The binder covered a small patch of the putative catalytic core domain of a bacterial MazG NTP pyrophosphohydrolase: a partly hydrophobic helix face, the charged loop after it, and the acidic start of the next helix. All structures and binding outcomes here were computed, not measured.

Target sequence: MSNIYEDAVEKFGKDHQLLVTAEELSEAAVKIIQLVNRKRDVEDELIEELADCIIMLRQCKVIYGAELDAAVDRKLKKVAGHVYGS

Starting antibody Fv: VH: QVQLVQSGAEVKKPGASVKVSCKASGYDDDSLDINWVRQAPGQGLEWMGWIFPSIGIANYAQKVQGRVTMTADTSTSTAYMDLRSLRSDDTAVYYCARLTPVEDDGYFGVLGVWGQGTTVTVSS VL: DIVMTQTPLSLSVTPGQPASISCKSSQSVVNKKGYNYLYWYLQKPGQPPQLLIYEASKRFSGVPDRFSGSGSGTDFTLKISRVEAEDVGIYYCMQGYEEPETFGQGTKVEIK

Predicted starting complex, target first:
């Protein structure tokens, strides 16, 4: 049984879902700038946009599979070095 | 202190486009948004939107959405406002204004530094 | 959009006398952290707007202390304790609480 992310990529297509991902990332960026530079009451809206970003990034994981997972693992080791100093 | 210097006056016909530049001199920070505000003759001030230079993300007022593009060239510390499909009611002085931080160690700020204005006249 | 309403729209003042300008917003301009997103600008003849007051009552750098702002929520006042010749121009209130940021209609201050 496929999951919702696999079904969405199959139904709408890879290129379409990548373009939707770009749109959601841009919308989240606007909310972050409003929050940080103007201290606006956009945290609830930012959470909604971040949720949309996470959903779309999970579809990117369907598209790119193990190659994306490996890149995340490499990046996390680098992050651990900065956070923990080892 | 940063100063903002805008491009010179423009005379345009209806249907044309105009591109106004806003160059920062002195210290500038690409993580402080540049806002655009216009003022029609004898009228008040109208906010048009902002550009966040470091990644080129902009947000526009709905009344000009679809006709305006705001961009930035961080290598020259210059922001641009491009307004298309000009109408006579776009005749105005166009100002850029830079966010000025008011807290230590932060990016929260106010529109404290303004350019001198650029007069755009749209007439047949 | 938030509508900003200024009163009066025109004010003629004898030099050295006080002036007061009211600004009302159609809804509260205070964020969850308690910031009043109310600003006052002066536009002198032939000049760009210059910021006088931010956060309803804080004077921007270089602004003389004869300018003071007060109010919270929806009702705001700018006071000039003693009007000088250099204070002539159009005063605008502005809200920065939400986009589009909006300005009042302006109050023209002249010397008698």
């Amino acid at each position: 049984m496929s999951n919702i992310y696999e079904d969405a990529v199959e139904k709408f297509g890879k290129d379409h879902q990548l373009l939707v991902t770009a749109e959601e990332l841009s919308e989240a960026a606007v909310k972050i700038i409003q929050l940080v530079n103007r201290k606006r009451d956009v945290e609830d809206e930012l959470i909604e946009e971040l949720a949309d970003c996470i959903i779309m990034l999970r579809q990117c994981k369907v598209i790119y599979g193990a190659e994306l997972d490996a890149a995340v693992d490499r990046k996390l080791k680098k992050v651990a070095g900065h956070v923990y100093g080892s | 202190q940063v100063q903002l210097v805008q491009s010179g006056a423009e005379v345009k016909k209806p249907g044309a486009s105009v591109k106004v530049s806003c160059k920062a001199s002195g210290y500038d920070d690409d993580s402080l948004d540049i806002n655009w505000v216009r003022q029609a003759p004898g009228q008040g001030l109208e906010w048009m939107g902002w550009i966040f230079p470091s990644i080129g993300i902009a947000n526009y007022a709905q009344k000009v959405q679809g006709r305006v593009t705001m961009t930035a060239d961080t290598s020259t510390s210059t922001a641009y406002m491009d307004l298309r499909s000009l109408r006579s009611d776009d005749t105005a002085v166009y100002y850029c204004a830079r966010l000025t931080p008011v807290e230590d160690d932060g990016y929260f700020g106010v529109l404290g530094v303004w350019g001198q204005g650029t007069t755009v006249t749209v007439s047949s | 959009d938030i509508v900003m309403t200024q009163t009066p729209l025109s004010l003629s003042v004898t030099p050295g006398q006080p002036a007061s300008i009211s600004c009302k917003s159609s809804q509260s301009v205070v964020n969850k952290k308690g910031y009043n997103y109310l600003y006052w600008y002066l536009q002198k003849p032939g000049q760009p707007p210059q910021l006088l007051i931010y956060e309803a009552s804080k004077r921007f750098s270089g602004v003389p202390d004869r300018f003071s702002g007060s109010g919270s929520g929806t009702d705001f006042t700018l006071k000039i304790s003693r009007v000088e010749a250099e204070d002539v121009g159009i005063y605008y209130c502005m809200q920065g609480y939400e986009e589009p940021e909006t300005f009042g209609q302006g109050t023209k201050v002249e010397i008698k």

Binder residues are marked HC (heavy chain) or LC (light chain), and unmarked residues belong to the target. Numbering is sequential along each chain. Each variant was built on the best design so far, called the template.

## Variant 1: The interface margins

HC L111F replaced a leucine that grazed R38, and LC Y35I a tyrosine with no lasting contact. Together they were predicted to hurt binding. No reliable pose emerged, and the sparse original contacts did not explain the loss.

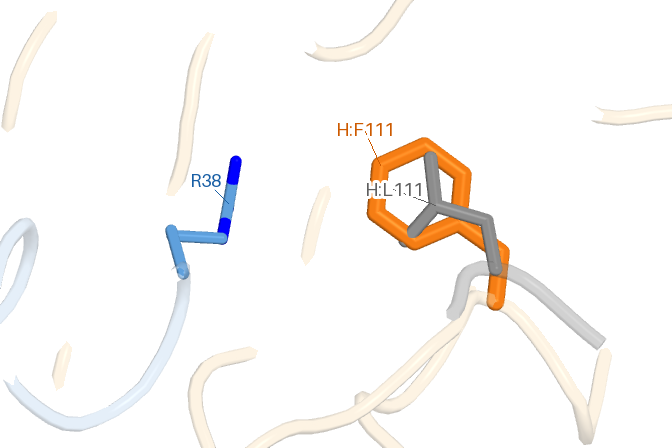
HC L111F beside R38, with the old side chain gray, the new one orange and the target blue. Each close-up shows one of several predicted models, with close polar atoms joined by dashes; some don't hold up in repeat predictions, and the text doesn't count them.

## Variant 2: Three aromatics and a glutamate

HC F52L altered packing on I33, and LC Y37E a hydrogen-bond partner of the R38 and K39 backbone. LC Y97K changed a residue brushing R40 and D41, and LC E99Q one bonded to Q34 and R40. The modelled complex bound far less tightly than the template. Its pose was uncertain, but neutralizing a salt-bridge partner of R40 may have contributed.

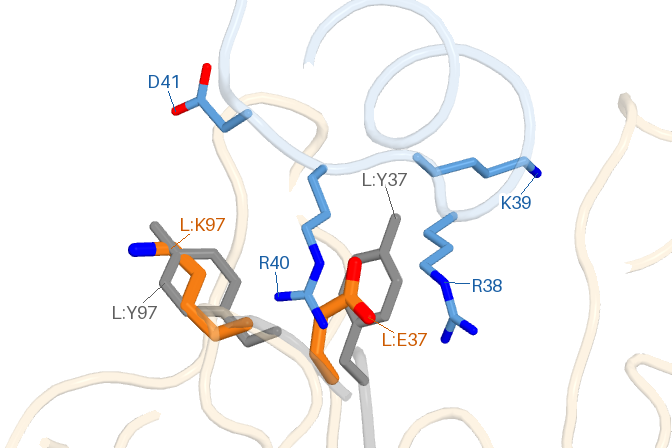
LC Y37E and LC Y97K near R38, K39, R40 and D41.

## Variant 3: Four ring positions

HC F52G, HC F108P and LC Y37T removed aromatic rings lying against I33, R38 and K39, while HC Y107F changed one skimming V36 and N37. Of the two designs, the template was the better predicted binder. The variant could not be placed confidently, though lost packing was a plausible cause.

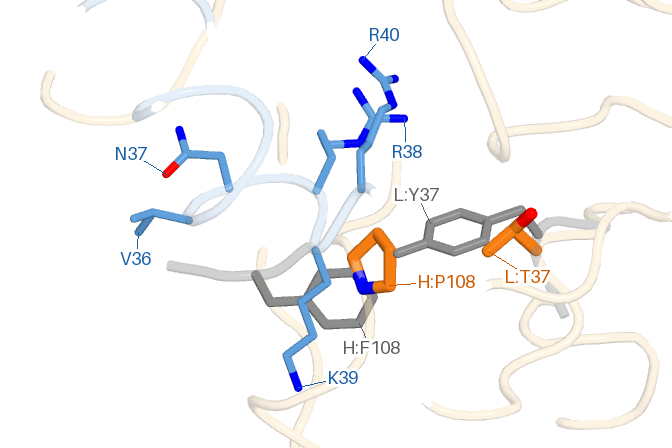
HC F108P and LC Y37T, laid onto the template's pose, beside V36 through R40.

## Variant 4: Backbone partners

HC S31V and HC G109Y changed residues whose backbones bonded to N37. LC Y37F removed the hydroxyl facing the R38 and K39 backbone, and LC Y97F one near R40 and D41. This variant was a weaker predicted binder than the template. It had no dependable pose, but tyrosine may have crowded the glycine's close approach to N37.

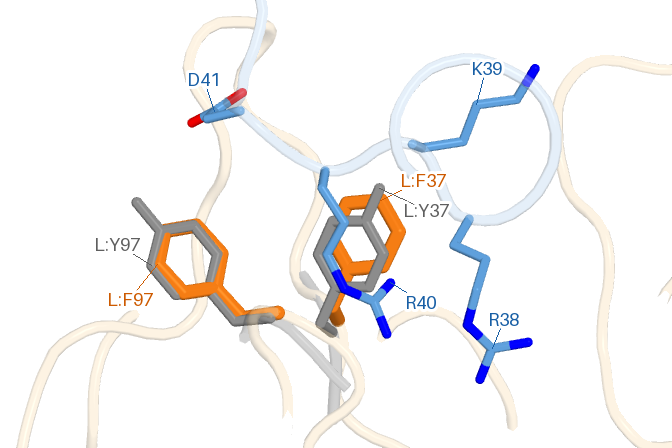
LC Y37F and LC Y97F near R38 through D41.

## Variant 5: Moving charges

HC W50K replaced a ring on V30 and I33, and HC E103W the salt-bridge partner of K39. HC F108L altered packing on R38 and K39, and LC G96E a backbone contact with R40. The set was predicted to hurt binding badly. The geometry was unresolved, but losing both hydrophobic cover and a charge pair was probably costly.

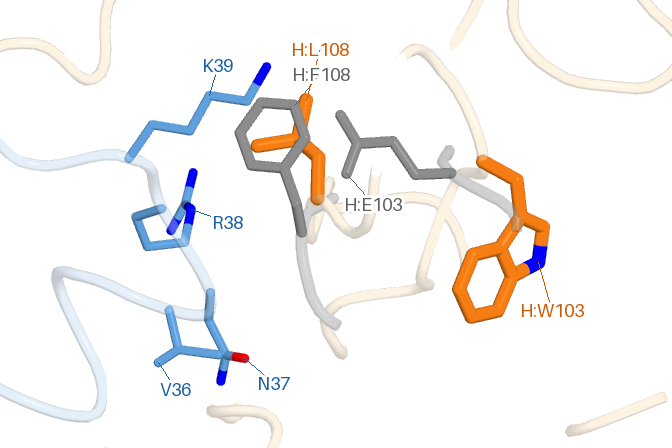
HC F108L and HC E103W beside V36 through K39.

## Variant 6: Along the helix

HC W50H, HC F52R and HC I57R changed three residues around I33, and HC L99F one against N37. The complex was computed to bind far less tightly than the template. No convincing pose was found. Arginines would likely suit this hydrophobic patch poorly, since burying charge costs hydration.

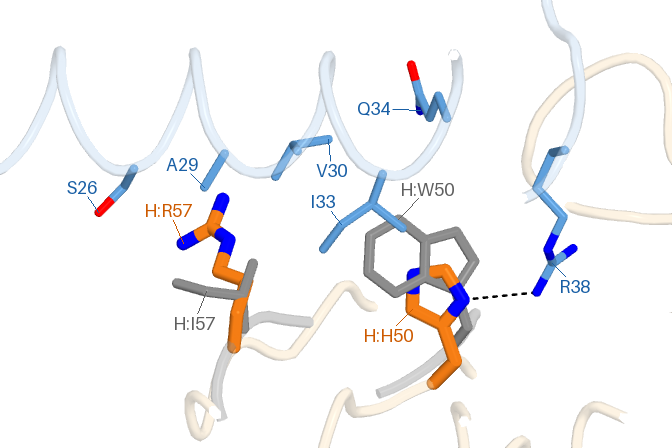
HC I57R and HC W50H near A29, V30, I33 and Q34.

## Variant 7: The third light-chain loop

LC Y97K replaced the tyrosine brushing R40 and D41, and LC E101D shortened the acid paired with R38 and R40. The variant was by far the better predicted binder and became the template.

LC K97 packed against D41 and formed a salt bridge with it, while LC D101 kept both arginine bridges. LC K33 also paired with E43, although a few hydrogen bonds elsewhere disappeared. Better charge matching probably drove the gain, but neither substitution was tested alone.

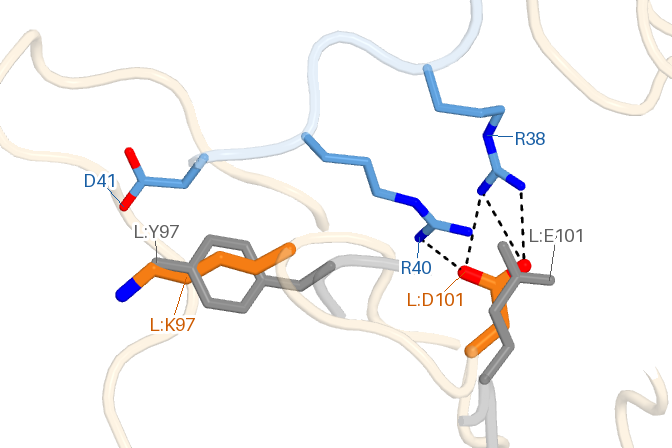
LC E101D and LC Y97K with R38, R40 and D41.

## Variant 8: Acidic side chains

HC D33E lengthened a contact with N37, and HC I34T changed a noncontacting residue. LC K33D reversed the charge facing E43, and LC E99D shortened the partner of Q34 and R40. This variant was a weaker predicted binder than the template. LC D33 lost E43, LC D99 kept its polar bonds but not its packing, and LC K32 lost D44. Releasing the acidic helix likely mattered.

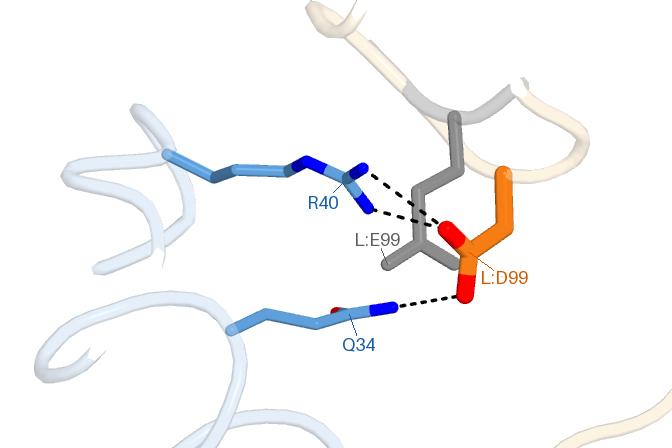
LC E99D beside Q34 and R40.

## Variant 9: The third heavy-chain loop

HC F108Y changed a residue packed against R38 and K39 and backbone-bonded to V36, while HC L111M changed one grazing R38. The pair was predicted to hurt binding. HC Y108 kept the packing without the V36 bond, and HC M111 made no stable contact. R38 gained partners, but the loss of salt bridges to E43 and D44 may have outweighed them.

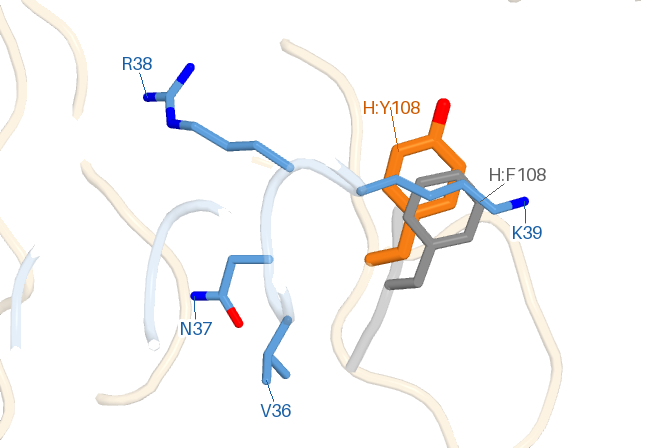
HC F108Y beside V36 through K39.

## Variant 10: One position on each chain

HC I57L reshaped a contact with I33, and LC D101Y replaced the acid bridging R38 and R40. The modelled complex bound far less tightly than the template. HC L57 shifted to A29 and V30, while HC W50 and HC N59 lost V30. LC Y101 hydrogen-bonded to both arginines but could not offset their charge, a likely source of the loss.

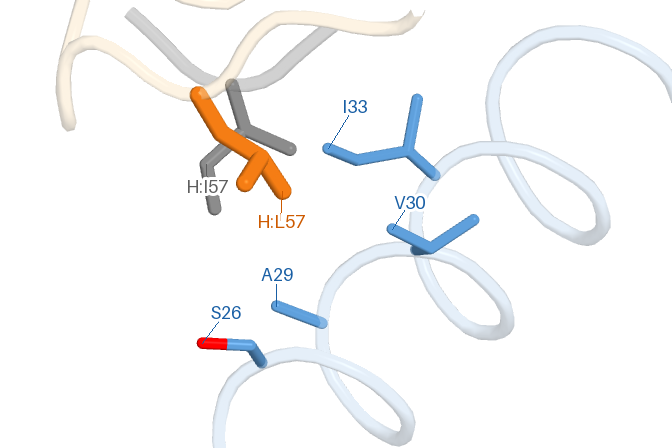
HC I57L near S26, A29, V30 and I33.

## Variant 11: Small polar residues

LC Y37N replaced a tyrosine bonded to the K39 backbone and packed along K39 to D41. LC G96S changed a backbone partner of R40. Of the two designs, the variant was the better predicted binder, and it became the template.

Both positions kept their hydrogen bonds. HC N35 and HC L111 engaged R38, and LC N31 bonded to the K39 backbone, although LC K97 lost its salt bridge. The gain may have come from this resettling, since the substituted residues added no contacts.

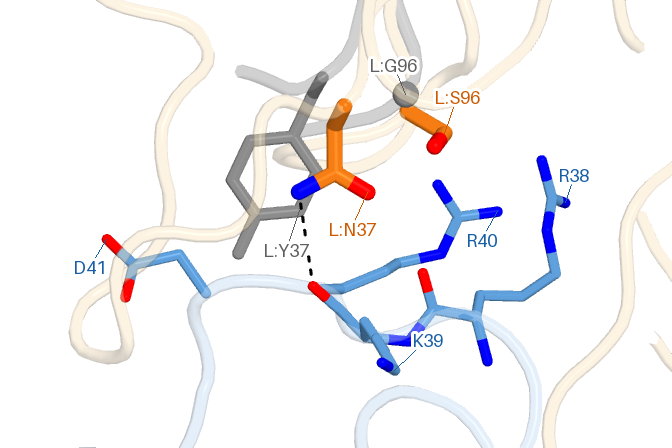
LC Y37N and LC G96S beside R38 through D41.

## Variant 12: Helix and loop together

HC W50H and HC F52Y changed the rings covering V30 and I33. LC N37V replaced the partner of the K39 backbone, and LC D101E lengthened the acid at R38 and R40. This variant was a far weaker predicted binder than the template. No trustworthy pose emerged, but histidine's smaller surface and valine's lack of a side-chain hydrogen bond could both have contributed.

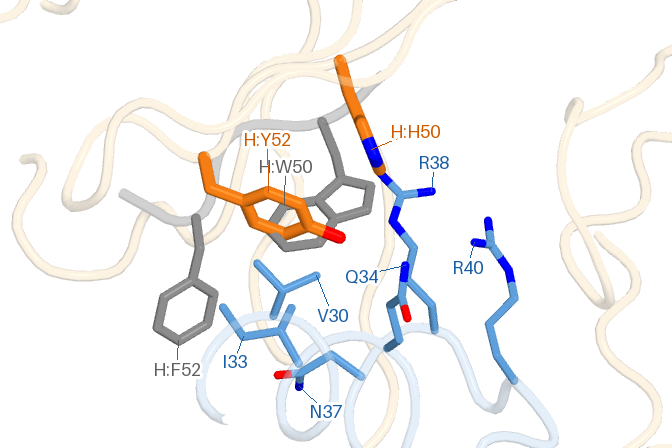
HC W50H and HC F52Y near V30, I33, Q34 and N37.

## Variant 13: Around the helix ends

HC N35E, HC L99W and HC Y107S changed residues contacting V36 to R38, and LC K32N replaced the lysine paired with D44. The set was predicted to hurt binding severely. Without a reliable pose, crowding by tryptophan and a lost salt bridge remained only possible explanations.

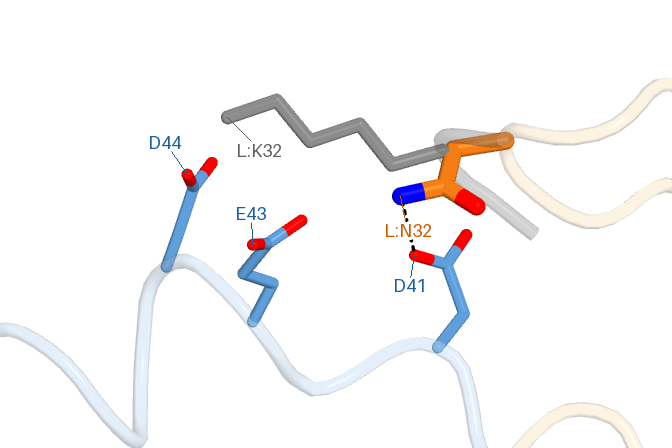
LC K32N near D41, E43 and D44.

## Variant 14: Two phenylalanines and the arginine partners

HC F52I and HC F108L replaced rings on I33 and on R38 and K39, respectively. LC S96H enlarged a backbone partner of R40, and LC D101Q neutralized the acid at both arginines. The complex was computed to bind far less tightly than the template. Its pose was uncertain, though the result echoed the earlier removal of charge at LC 101.

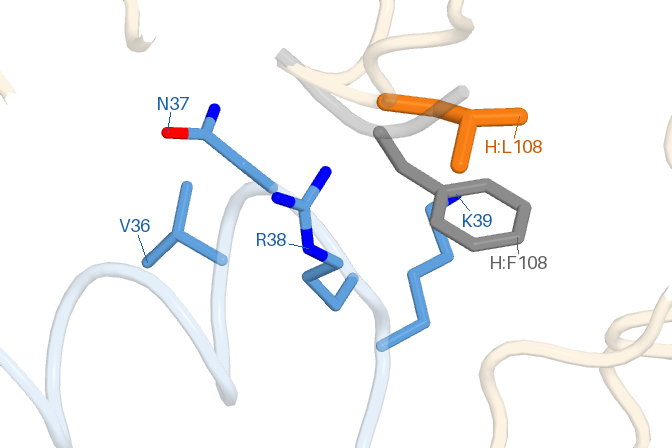
HC F108L beside V36 through K39.

## Variant 15: The first heavy-chain loop and two tyrosines

HC S31R and HC D33T changed backbone partners of N37. HC F108Y altered the ring on R38 and K39, and LC N37Y restored tyrosine opposite the K39 backbone. The variant was the better predicted binder and became the template.

Both backbone bonds to target N37 survived, and HC Y108 added one to V36. LC Y37 packed along K39 to D41, and LC K97 regained its D41 salt bridge. Fuller coverage of the loop may have helped. However, HC F108Y had earlier accompanied a loss and removing LC Y37 a gain, so context probably mattered.

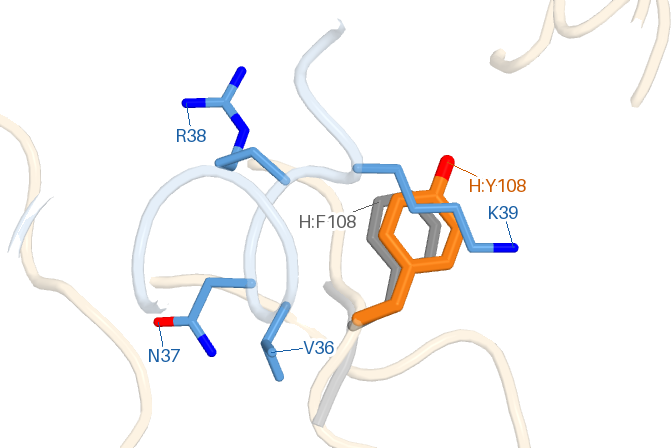
HC F108Y with V36, N37, R38 and K39.

## Variant 16: A ring and a lysine

HC Y108Q replaced the residue contacting V36, R38 and K39, and LC K32Y the partner of D44. This variant was a weaker predicted binder than the template. HC Q108 held only K39, LC Y32 merely brushed E43, and LC K33 lost its E43 bridge. Reduced packing and charge pairing were both plausible causes.

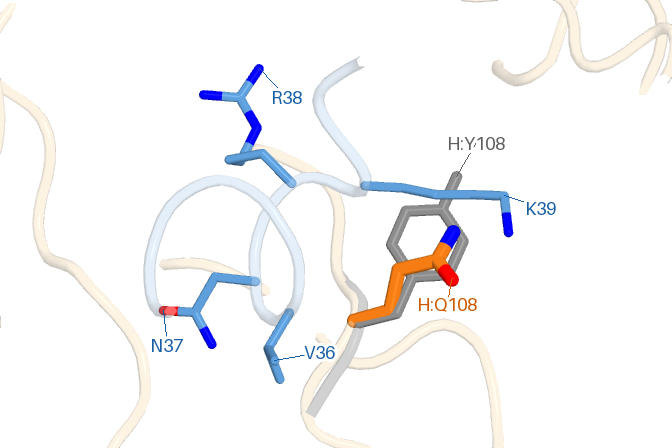
HC Y108Q beside V36 through K39.

## Variant 17: Two heavy-chain aromatics

HC F52Y added a hydroxyl to the ring on I33, and HC Y107D changed a backbone partner of N37. The pair was predicted to hurt binding. Both contacts persisted, HC D107 packed against V36, and HC I57 returned to I33, so the contacts did not explain the result.

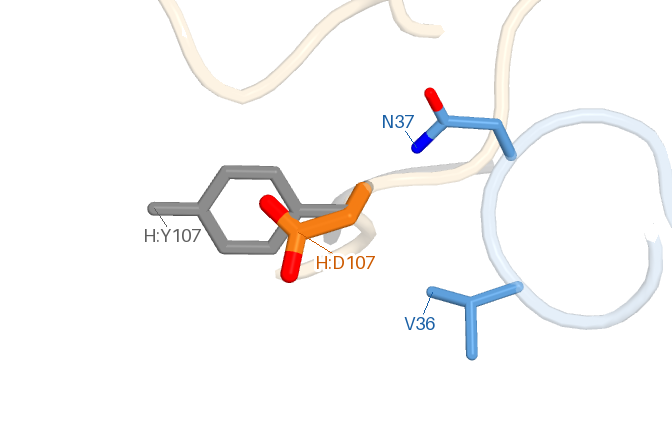
HC Y107D beside V36 and N37.

## What the target wanted

The best design was variant 15, predicted to bind far better than the start, with a confidently modelled interface. It carried HC S31R, HC D33T, HC F108Y, LC G96S, LC Y97K and LC E101D.

Final sequence: VH: QVQLVQSGAEVKKPGASVKVSCKASGYDDDRLTINWVRQAPGQGLEWMGWIFPSIGIANYAQKVQGRVTMTADTSTSTAYMDLRSLRSDDTAVYYCARLTPVEDDGYYGVLGVWGQGTTVTVSS VL: DIVMTQTPLSLSVTPGQPASISCKSSQSVVNKKGYNYLYWYLQKPGQPPQLLIYEASKRFSGVPDRFSGSGSGTDFTLKISRVEAEDVGIYYCMQSKEEPDTFGQGTKVEIK

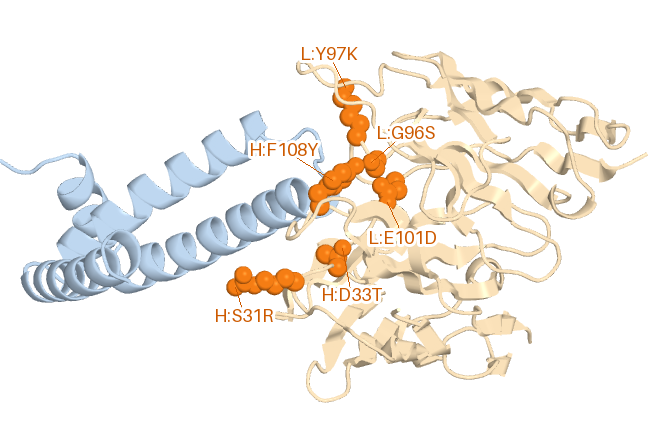
The final complex, with the target pale blue, the binder pale orange and side chains that differ from the start as orange spheres.

Because substitutions always came in groups, preferences at single positions remained inferences. Above all, the predictions favored matched charges: acids at LC 99, LC 101 and HC 103 for the basic run from R38 to R40, and lysines at LC 97, LC 33 and LC 32 for D41, E43 and D44, respectively.

They also favored HC W50 and HC F52 over the hydrophobic helix face, and an aromatic ring at HC 108 against R38 and K39. Tyrosine or asparagine at LC 37 could bond to the K39 backbone. Target N37 was held largely by heavy-chain backbone groups, with glycine kept at HC 109, and a small residue suited LC 96 beside R40.

The changes to avoid, by these predictions, were charges facing V30 and I33, neutralized or reversed salt-bridge partners, and added bulk at HC 99, HC 109 or LC 96.